# Design review: a nanobody against YlbF

The target was the cell fate regulator YlbF (YheA/YmcA/DUF963 family) from Oscillospiraceae.

Target sequence: MNVIELTRQLGKAIQEDERYKKYEAACALNDTDTEIQNEIGKFNQMRQDLSVEMRKPDKDADRLTTLDHDIKELYEKIMAMPKMVEYNEAKADIDALMKSVYYILQQSANGEDPETCPAQAPSGCSGSCSTCGGCG

Starting nanobody, numbered sequentially along the chain: QVKLEESGGGLVQAGRSLRLSCAASEHTFSSYSTGWFRQAPGKERESVAVISRRNGRASYADSVKGRFTISRDNAKKTLYLQMNSLKPEDTAVYYCAAIPSDPFGERSWGQGTQVTVSS

Modelled complex:
Amino acid sequence: MNVIELTRQLGKAIQEDERYKKYEAACALNDTDTEIQNEIGKFNQMRQDLSVEMRKPDKDADRLTTLDHDIKELYEKIMAMPKMVEYNEAKADIDALMKSVYYILQQSANGEDPETCPAQAPSGCSGSCSTCGGCG
Amino acid sequence: QVKLEESGGGLVQAGRSLRLSCAASEHTFSSYSTGWFRQAPGKERESVAVISRRNGRASYADSVKGRFTISRDNAKKTLYLQMNSLKPEDTAVYYCAAIPSDPFGERSWGQGTQVTVSS
């Protein structure tokens, strides 16, 4: 079996993983929740209102402060909604899985033994570290 | 780029039906959840109905539950909104939307189709 065929099998295994299934279910719940969608619309409208006010030559400092506060408060409200909490937890789990998959593949391409290399970059990788090979 | 084209709007008497269609690009329809939003004059755009790409389930605004049905034909890359028992308050521009996987991500919109319900 060649590299491409094995990679297609890996893709299938990812889609069968419980982390992937949980993430897909959480996305579906958020996409179809009309309350969440309308609250995001309010949030985006307030951000636009703030941007418009900031560009005015006679901008109102009290209005800018109120909008900034209300935007932050609405963001926290949305992020605390149960379906958003579940989404963020599921996203973190699938992101961690994918990070490990990418790291093993990258180490293999760099000549490391895929059977024994760590599934995660070592602690202390700073994002510009050439020895980490992909810490970002 | 995501492109969406709505059709099927028009003038219709209260109590009657319309079916809206939204044609999408091939990639967009397979990769996004999709829905219908509407904007009446002087009002904010609001969600009407959304169908999940992921599990095919639909959700509806309370004001349209039992009257509207959203459906999707993946082979034709077409989203439908069957609107029954239309009321004057359903008068709006109806927009087809592609909803990204990031909840705060930018939605893609069609140009809209006018629905006018006369009393």

All structures and outcomes described here were computed, not measured.

## 1. S52Q and P100Y

The first mutant replaced Ser52 in CDR2, which rested against target Ala28, and Pro100 in CDR3, which grazed target Asp31. The predicted effect on binding was a probable impairment.

No reliable pose emerged, so contacts could not explain the loss. The starting design remained the template.

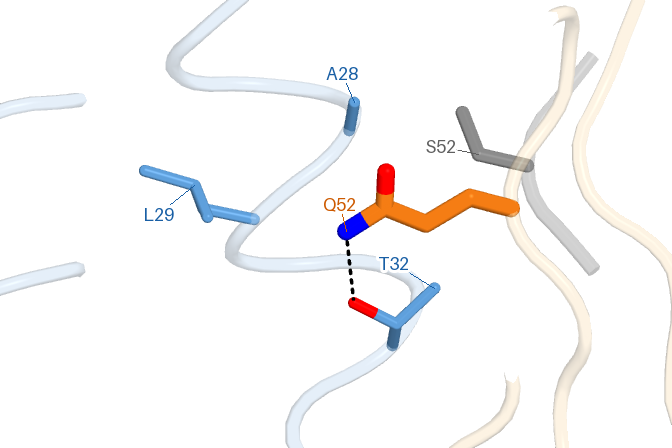
S52Q near target Ala28, Leu29 and Thr32, with the old side chain gray, the new one orange and target residues blue. Dashes in these pictures mark polar contacts in a single prediction; only those that persist from model to model count as bonds in the text.

## 2. S101D and R107K

In CDR3, Ser101 brushed target Tyr87 and Arg107 hydrogen-bonded to target Gln37. With both changes, the binder ended up with better predicted binding.

Asp101 and Lys107 kept those contacts, but the pose shifted. Framework Glu44 and Glu46 reached target Asn38 and Thr34, while binder Ser33 left target Asp31. The repositioning may explain the gain, though neither change was tested alone. Both entered the template.

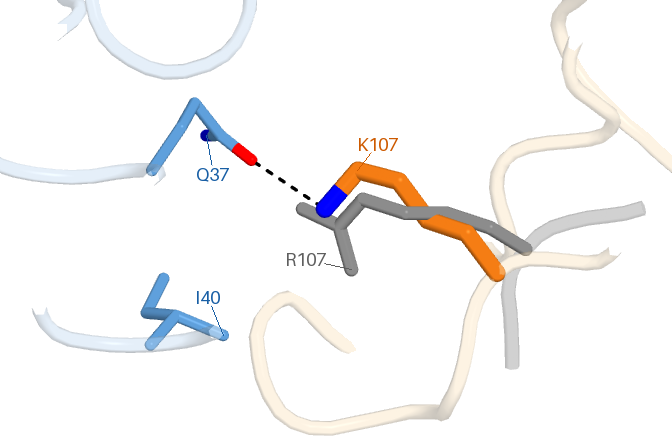
R107K beside target Gln37 and Ile40.

## 3. N55F

Asn55 in CDR2 lay against target Glu24 and hydrogen-bonded to it. With N55F, modelled binding improved.

Phe55 spread across target Tyr20, Tyr23, Glu24 and Cys27, and binder Arg57 gained a salt bridge to Glu24. Covering this partly nonpolar helix face was probably worth more than the lost hydrogen bond. The change was carried forward.

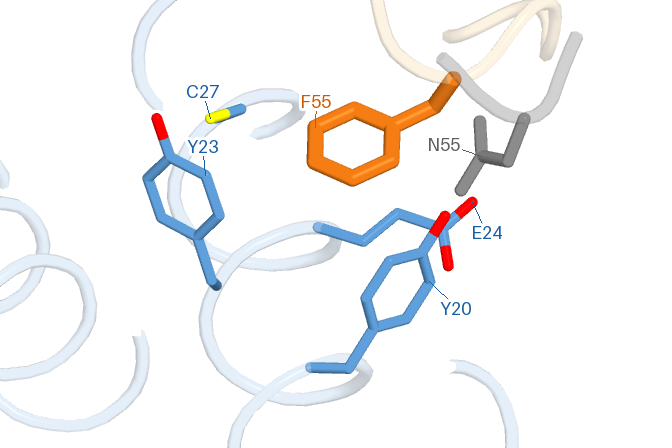
N55F with target Tyr20, Tyr23, Glu24 and Cys27.

## 4. F55I

This mutant exchanged the ring covering target Tyr20, Tyr23, Glu24 and Cys27 for isoleucine. Once F55I was applied, the hold on the target was expected to weaken.

Ile55 only skimmed Tyr20 and Glu24, and binder Arg54 replaced Arg57 as the salt-bridge partner of Glu24. Hydrophobicity alone seemed insufficient: isoleucine branches near the backbone and may have been the wrong shape for this surface. Phe55 stayed.

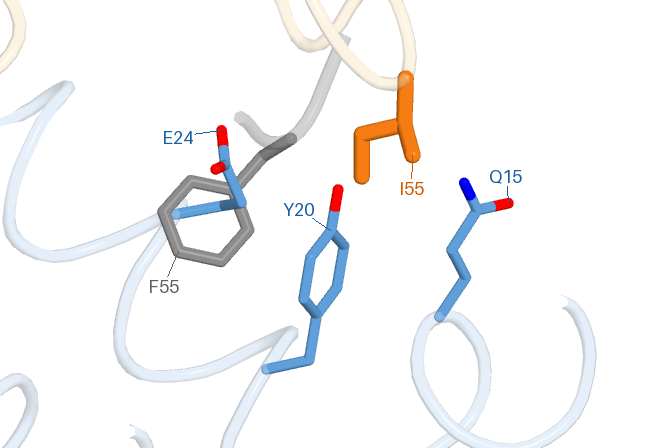
F55I near target Gln15, Tyr20 and Glu24, with the old binder laid onto the new pose.

## 5. R54G

Arg54 in CDR2 leaned on target Tyr23. Predicted binding after R54G was tentatively reduced.

Gly54 made no lasting contact, and neighbouring Phe55 lost target Tyr23, Glu24 and Cys27. Glycine may have loosened the loop that positioned the ring. The template kept Arg54.

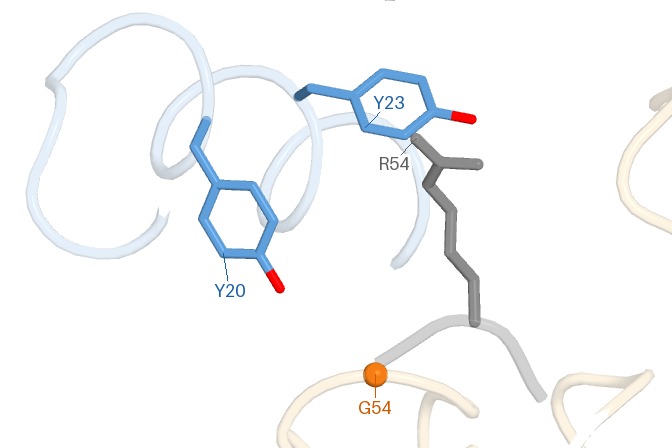
R54G near target Tyr20 and Tyr23.

## 6. F55D and E106N

Phe55 covered the target patch around Tyr20 and Glu24, while Glu106 in CDR3 lightly touched target Asn44 and Gln48. The computed result of the pair was a probable impairment.

Asp55 placed a negative charge beside Glu24, whereas Asn106 gained a hydrogen bond to Asn44. Repulsion and the loss of the ring plausibly outweighed that bond. Neither change was kept.

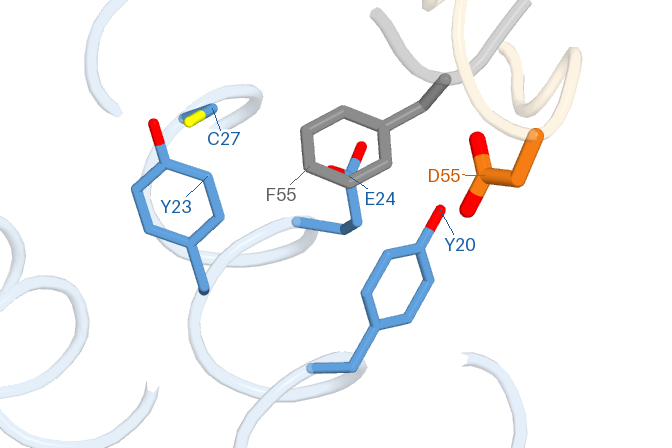
F55D with target Tyr20, Tyr23, Glu24 and Cys27.

## 7. R57I and E106K

Arg57 in CDR2 formed a salt bridge with target Glu24, and Glu106 just reached target Asn44 and Gln48. As for this mutant, it ended up binding better in the prediction.

The pose moved, with Ile57 lying along target Lys21, Glu24 and Ala25 and Lys106 finding no stable partner. Binder Ser52 now hydrogen-bonded to Glu24 and Val50 met target Thr32, although Phe55 left target Tyr23 and Cys27. Close nonpolar packing apparently served this helix better than the salt bridge had. Both changes joined the template.

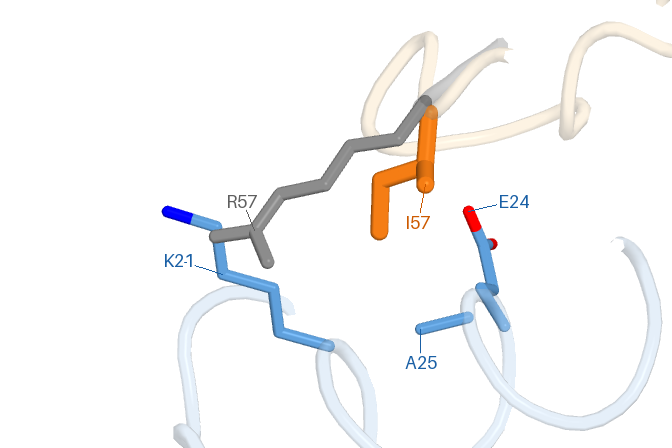
R57I against target Lys21, Glu24 and Ala25, with the old binder laid onto the new pose.

## 8. S52T

Ser52 touched target Glu24 and hydrogen-bonded to it. With S52T applied, binding was expected to persist largely unchanged.

Thr52 made the same contacts, suggesting that the hydroxyl did the work and the extra methyl group was merely tolerated. The template retained serine.

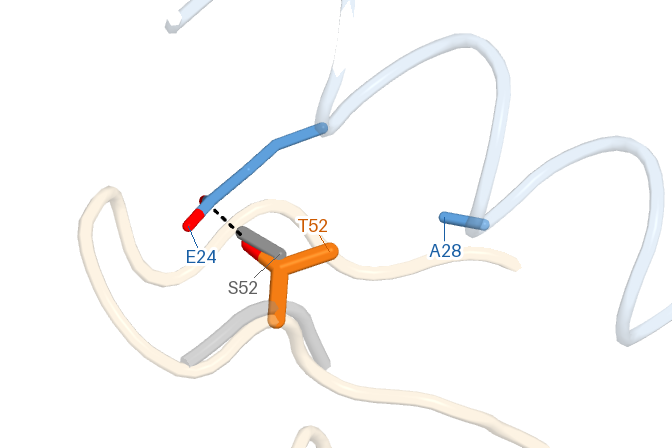
S52T beside target Glu24 and Ala28.

## 9. I57M and F104L

Ile57 contacted target Lys21, Glu24 and Ala25. Phe104 in CDR3 sat among target Ile40, Phe43, Tyr75, Ile78, Met79 and Met84. Modelled binding after the two changes was tentatively lower.

In a shifted pose, Met57 held only Glu24, and binder Ser52 lost its bond to that residue. Leu104 gave up Met84 but gained a backbone hydrogen bond to target Asn44. Poorer packing at either site could have been responsible, and both changes were dropped.

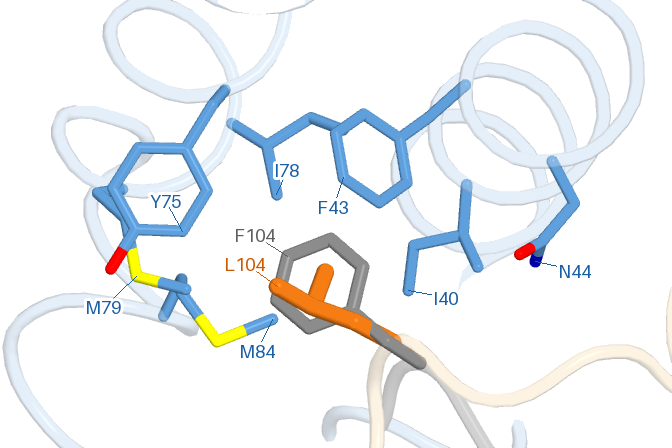
F104L among target Ile40, Phe43, Asn44, Tyr75, Ile78, Met79 and Met84.

## 10. R54K and F104D

Arg54 now rested on target Tyr20 and made a backbone hydrogen bond to target Glu24. Phe104 occupied the target's hydrophobic cluster around Phe43. The prediction for this pair was a probable large impairment.

The mutant could not be placed with confidence. Burying aspartate among nonpolar residues seemed the likelier cause, since R54K preserved its charge, but the two were not separated. The template stood.

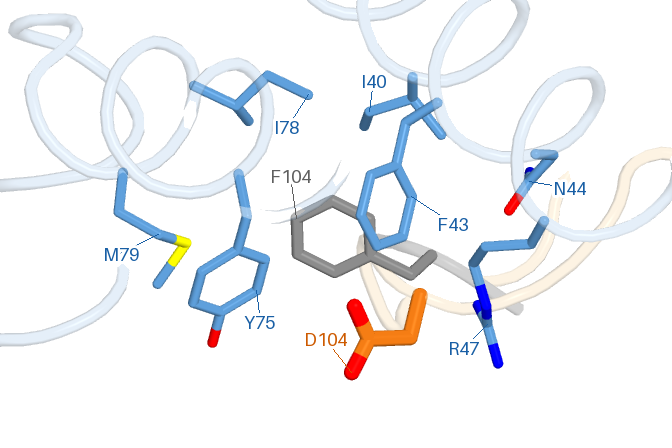
F104D among target Ile40, Phe43, Asn44, Arg47, Tyr75, Ile78 and Met79.

## 11. V50R and S52Y

Val50 in CDR2 touched target Asp31 and Thr32, and Ser52 bonded to target Glu24. With these changes, the binder ended up with far worse predicted binding.

There was no trustworthy pose to inspect. Both replacements were much larger and may have crowded CDR2 away from the helix. Neither was adopted.

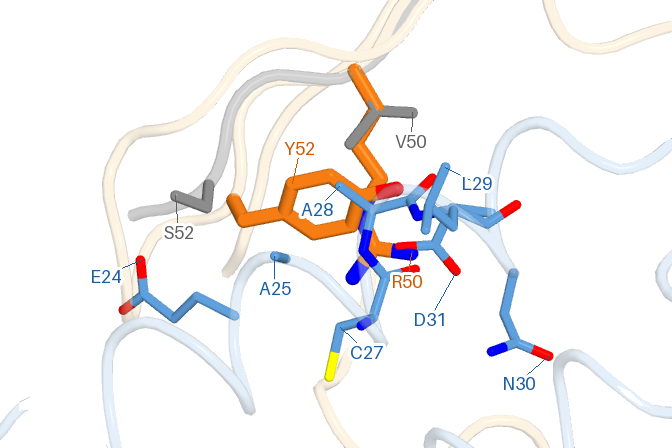
V50R and S52Y near target Glu24, Ala28 and Asp31, with the mutant laid onto the template's pose.

## 12. F55L

Phe55 lay against target Tyr20, Lys21 and Glu24, with a backbone hydrogen bond to Glu24. Under F55L, computed binding was essentially unaffected.

Leu55 reproduced all of these contacts, so an aromatic ring appeared unnecessary in this pose. Leucine branches farther out than isoleucine, which may explain their different results, though they were tested on different templates. Phe55 remained.

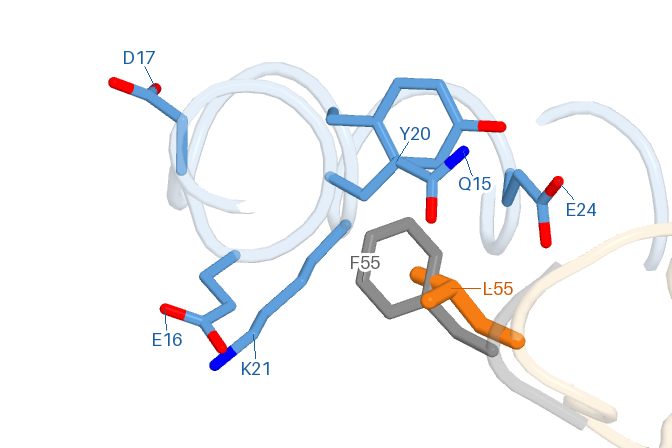
F55L with target Gln15, Glu16, Asp17, Tyr20, Lys21 and Glu24.

## 13. F55P and I57L

Together, Phe55 and Ile57 covered target Tyr20, Lys21, Glu24 and Ala25. When both were changed, binding was expected to weaken sharply.

Pro55 made no consistent contact and Leu57 touched only Glu24, which lost its hydrogen bonds to binder Ser52 and Arg54. Proline may have distorted the loop, but this mutant could not apportion the loss. The template was unchanged.

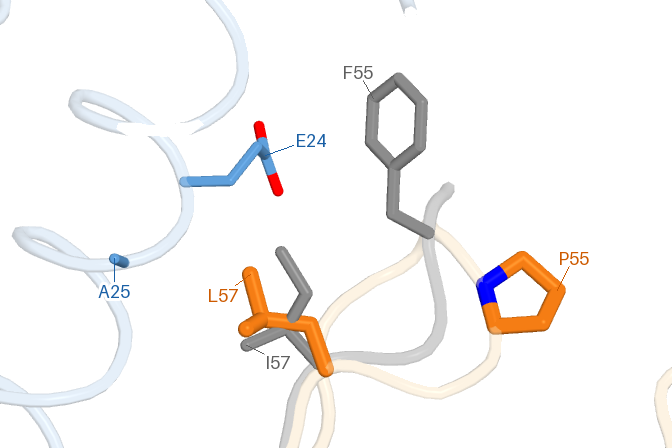
F55P and I57L near target Glu24 and Ala25, with the old binder laid onto the new pose.

## 14. S52T and I99L

Ser52 bonded to target Glu24, while Ile99 in CDR3 grazed target Asp31. Predicted binding after the pair was tentatively unchanged.

Thr52 preserved the bond and Leu99 stayed equally peripheral, probably leaving little to gain or lose. Neither was carried forward.

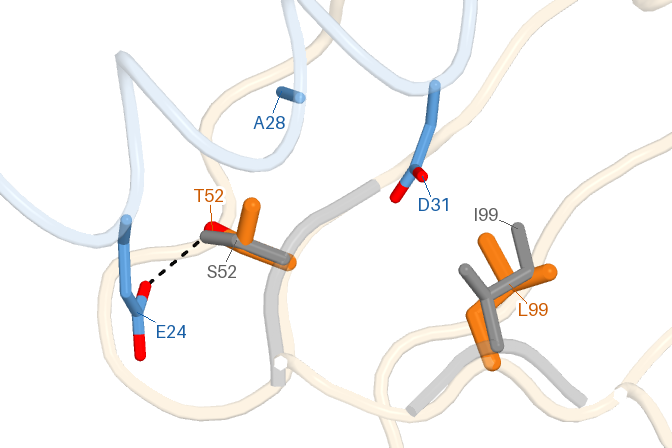
S52T and I99L with target Glu24, Ala28 and Asp31.

## 15. K106E

This change restored the original glutamate in place of Lys106, which had no settled contact with the target. The modelled effect was a probable wash.

Glu106 found no partner either. Since reversing the charge mattered so little, the gain in mutant 7 most likely came from R57I. Lys106 stayed in the template.

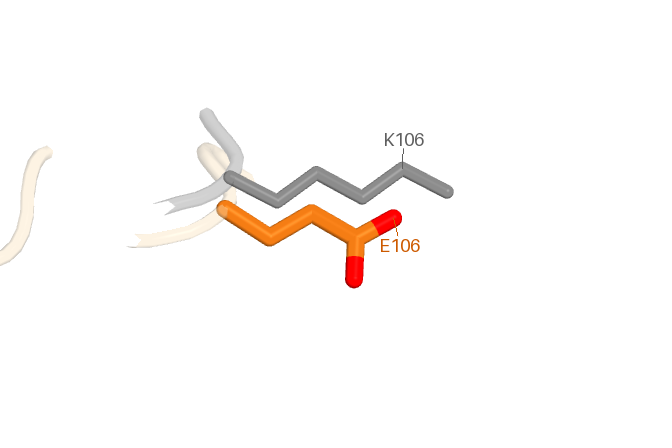
K106E, with no target residue close enough to draw.

## 16. I57D and P103L

Ile57 lay along target Lys21, Glu24 and Ala25, and Pro103 in CDR3 sat against target Met84 and Tyr87. As for this pair, the binder ended up binding far worse in the model.

No dependable pose was found. Asp57 may have repelled Glu24, and Leu103 may have reshaped the loop carrying Phe104. Both changes were set aside.

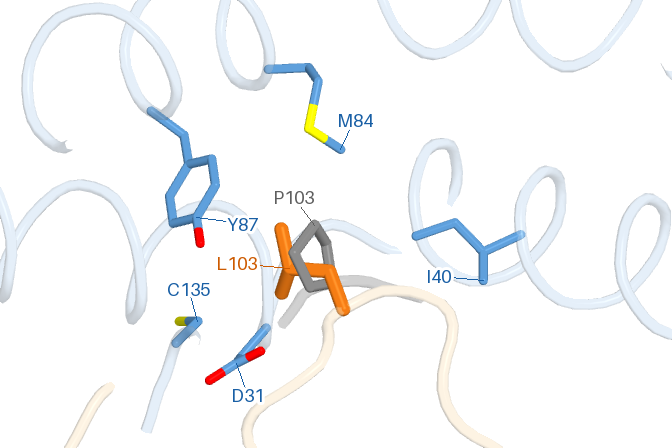
P103L near target Asp31, Ile40, Met84, Tyr87 and Cys135.

## 17. I57L

Here only Ile57, in contact with target Lys21, Glu24 and Ala25, was changed to its isomer. Predicted binding suffered greatly.

Leu57 kept Glu24 and Ala25 but lost Lys21, and binder Asp101 left target Tyr23. Isoleucine's shape may have suited this spot, although such modest contact differences did not fully explain so large a drop. I57L could therefore have accounted for the loss in mutant 13 without any help from proline. Ile57 was retained.

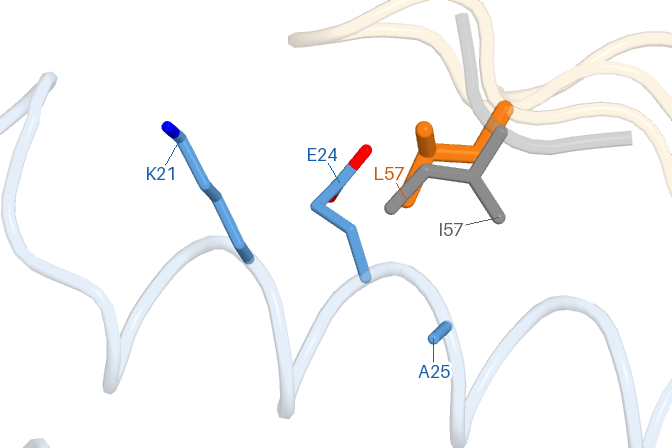
I57L against target Lys21, Glu24 and Ala25.

## The final design and what the predictions favored

The best design was mutant 7, carrying N55F, R57I, S101D, E106K and R107K. It was predicted to bind far better than the start, with moderate confidence in its interface.

Final sequence: QVKLEESGGGLVQAGRSLRLSCAASEHTFSSYSTGWFRQAPGKERESVAVISRRFGIASYADSVKGRFTISRDNAKKTLYLQMNSLKPEDTAVYYCAAIPDDPFGKKSWGQGTQVTVSS

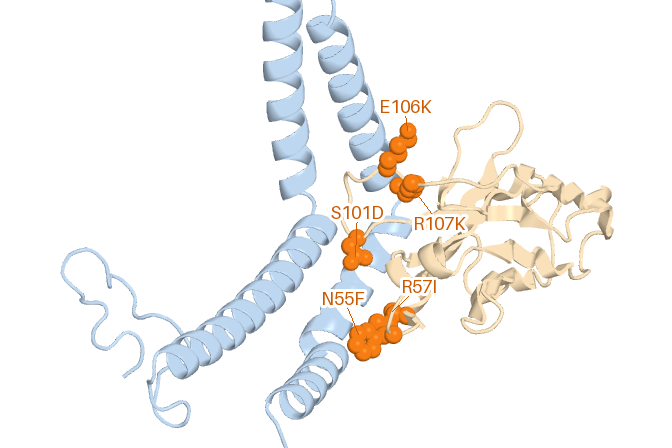
The final complex, with the target pale blue, the binder pale orange and side chains that differ from the start as orange spheres.

Along the target stretch from Tyr20 to Thr32, the predictions favored a closely fitting CDR2. Binder position 55 suited phenylalanine or leucine, and position 57 preferred isoleucine. Serine or threonine at 52 supplied a hydrogen bond to target Glu24, with Val50 and Arg54 providing support.

In CDR3, Phe104 filled the target's hydrophobic cluster, Pro103 covered target Met84 and Tyr87, and Lys107 bonded to target Gln37. Evidence for these residues and Asp101 came only from paired changes. Position 106 accepted either charge.

The predictions disfavored glycine at 54, isoleucine at 55 and leucine at 57. Paired changes also argued, less directly, against bulky residues at 50 and 52 and against acidic side chains beside target Glu24 or within the hydrophobic cluster.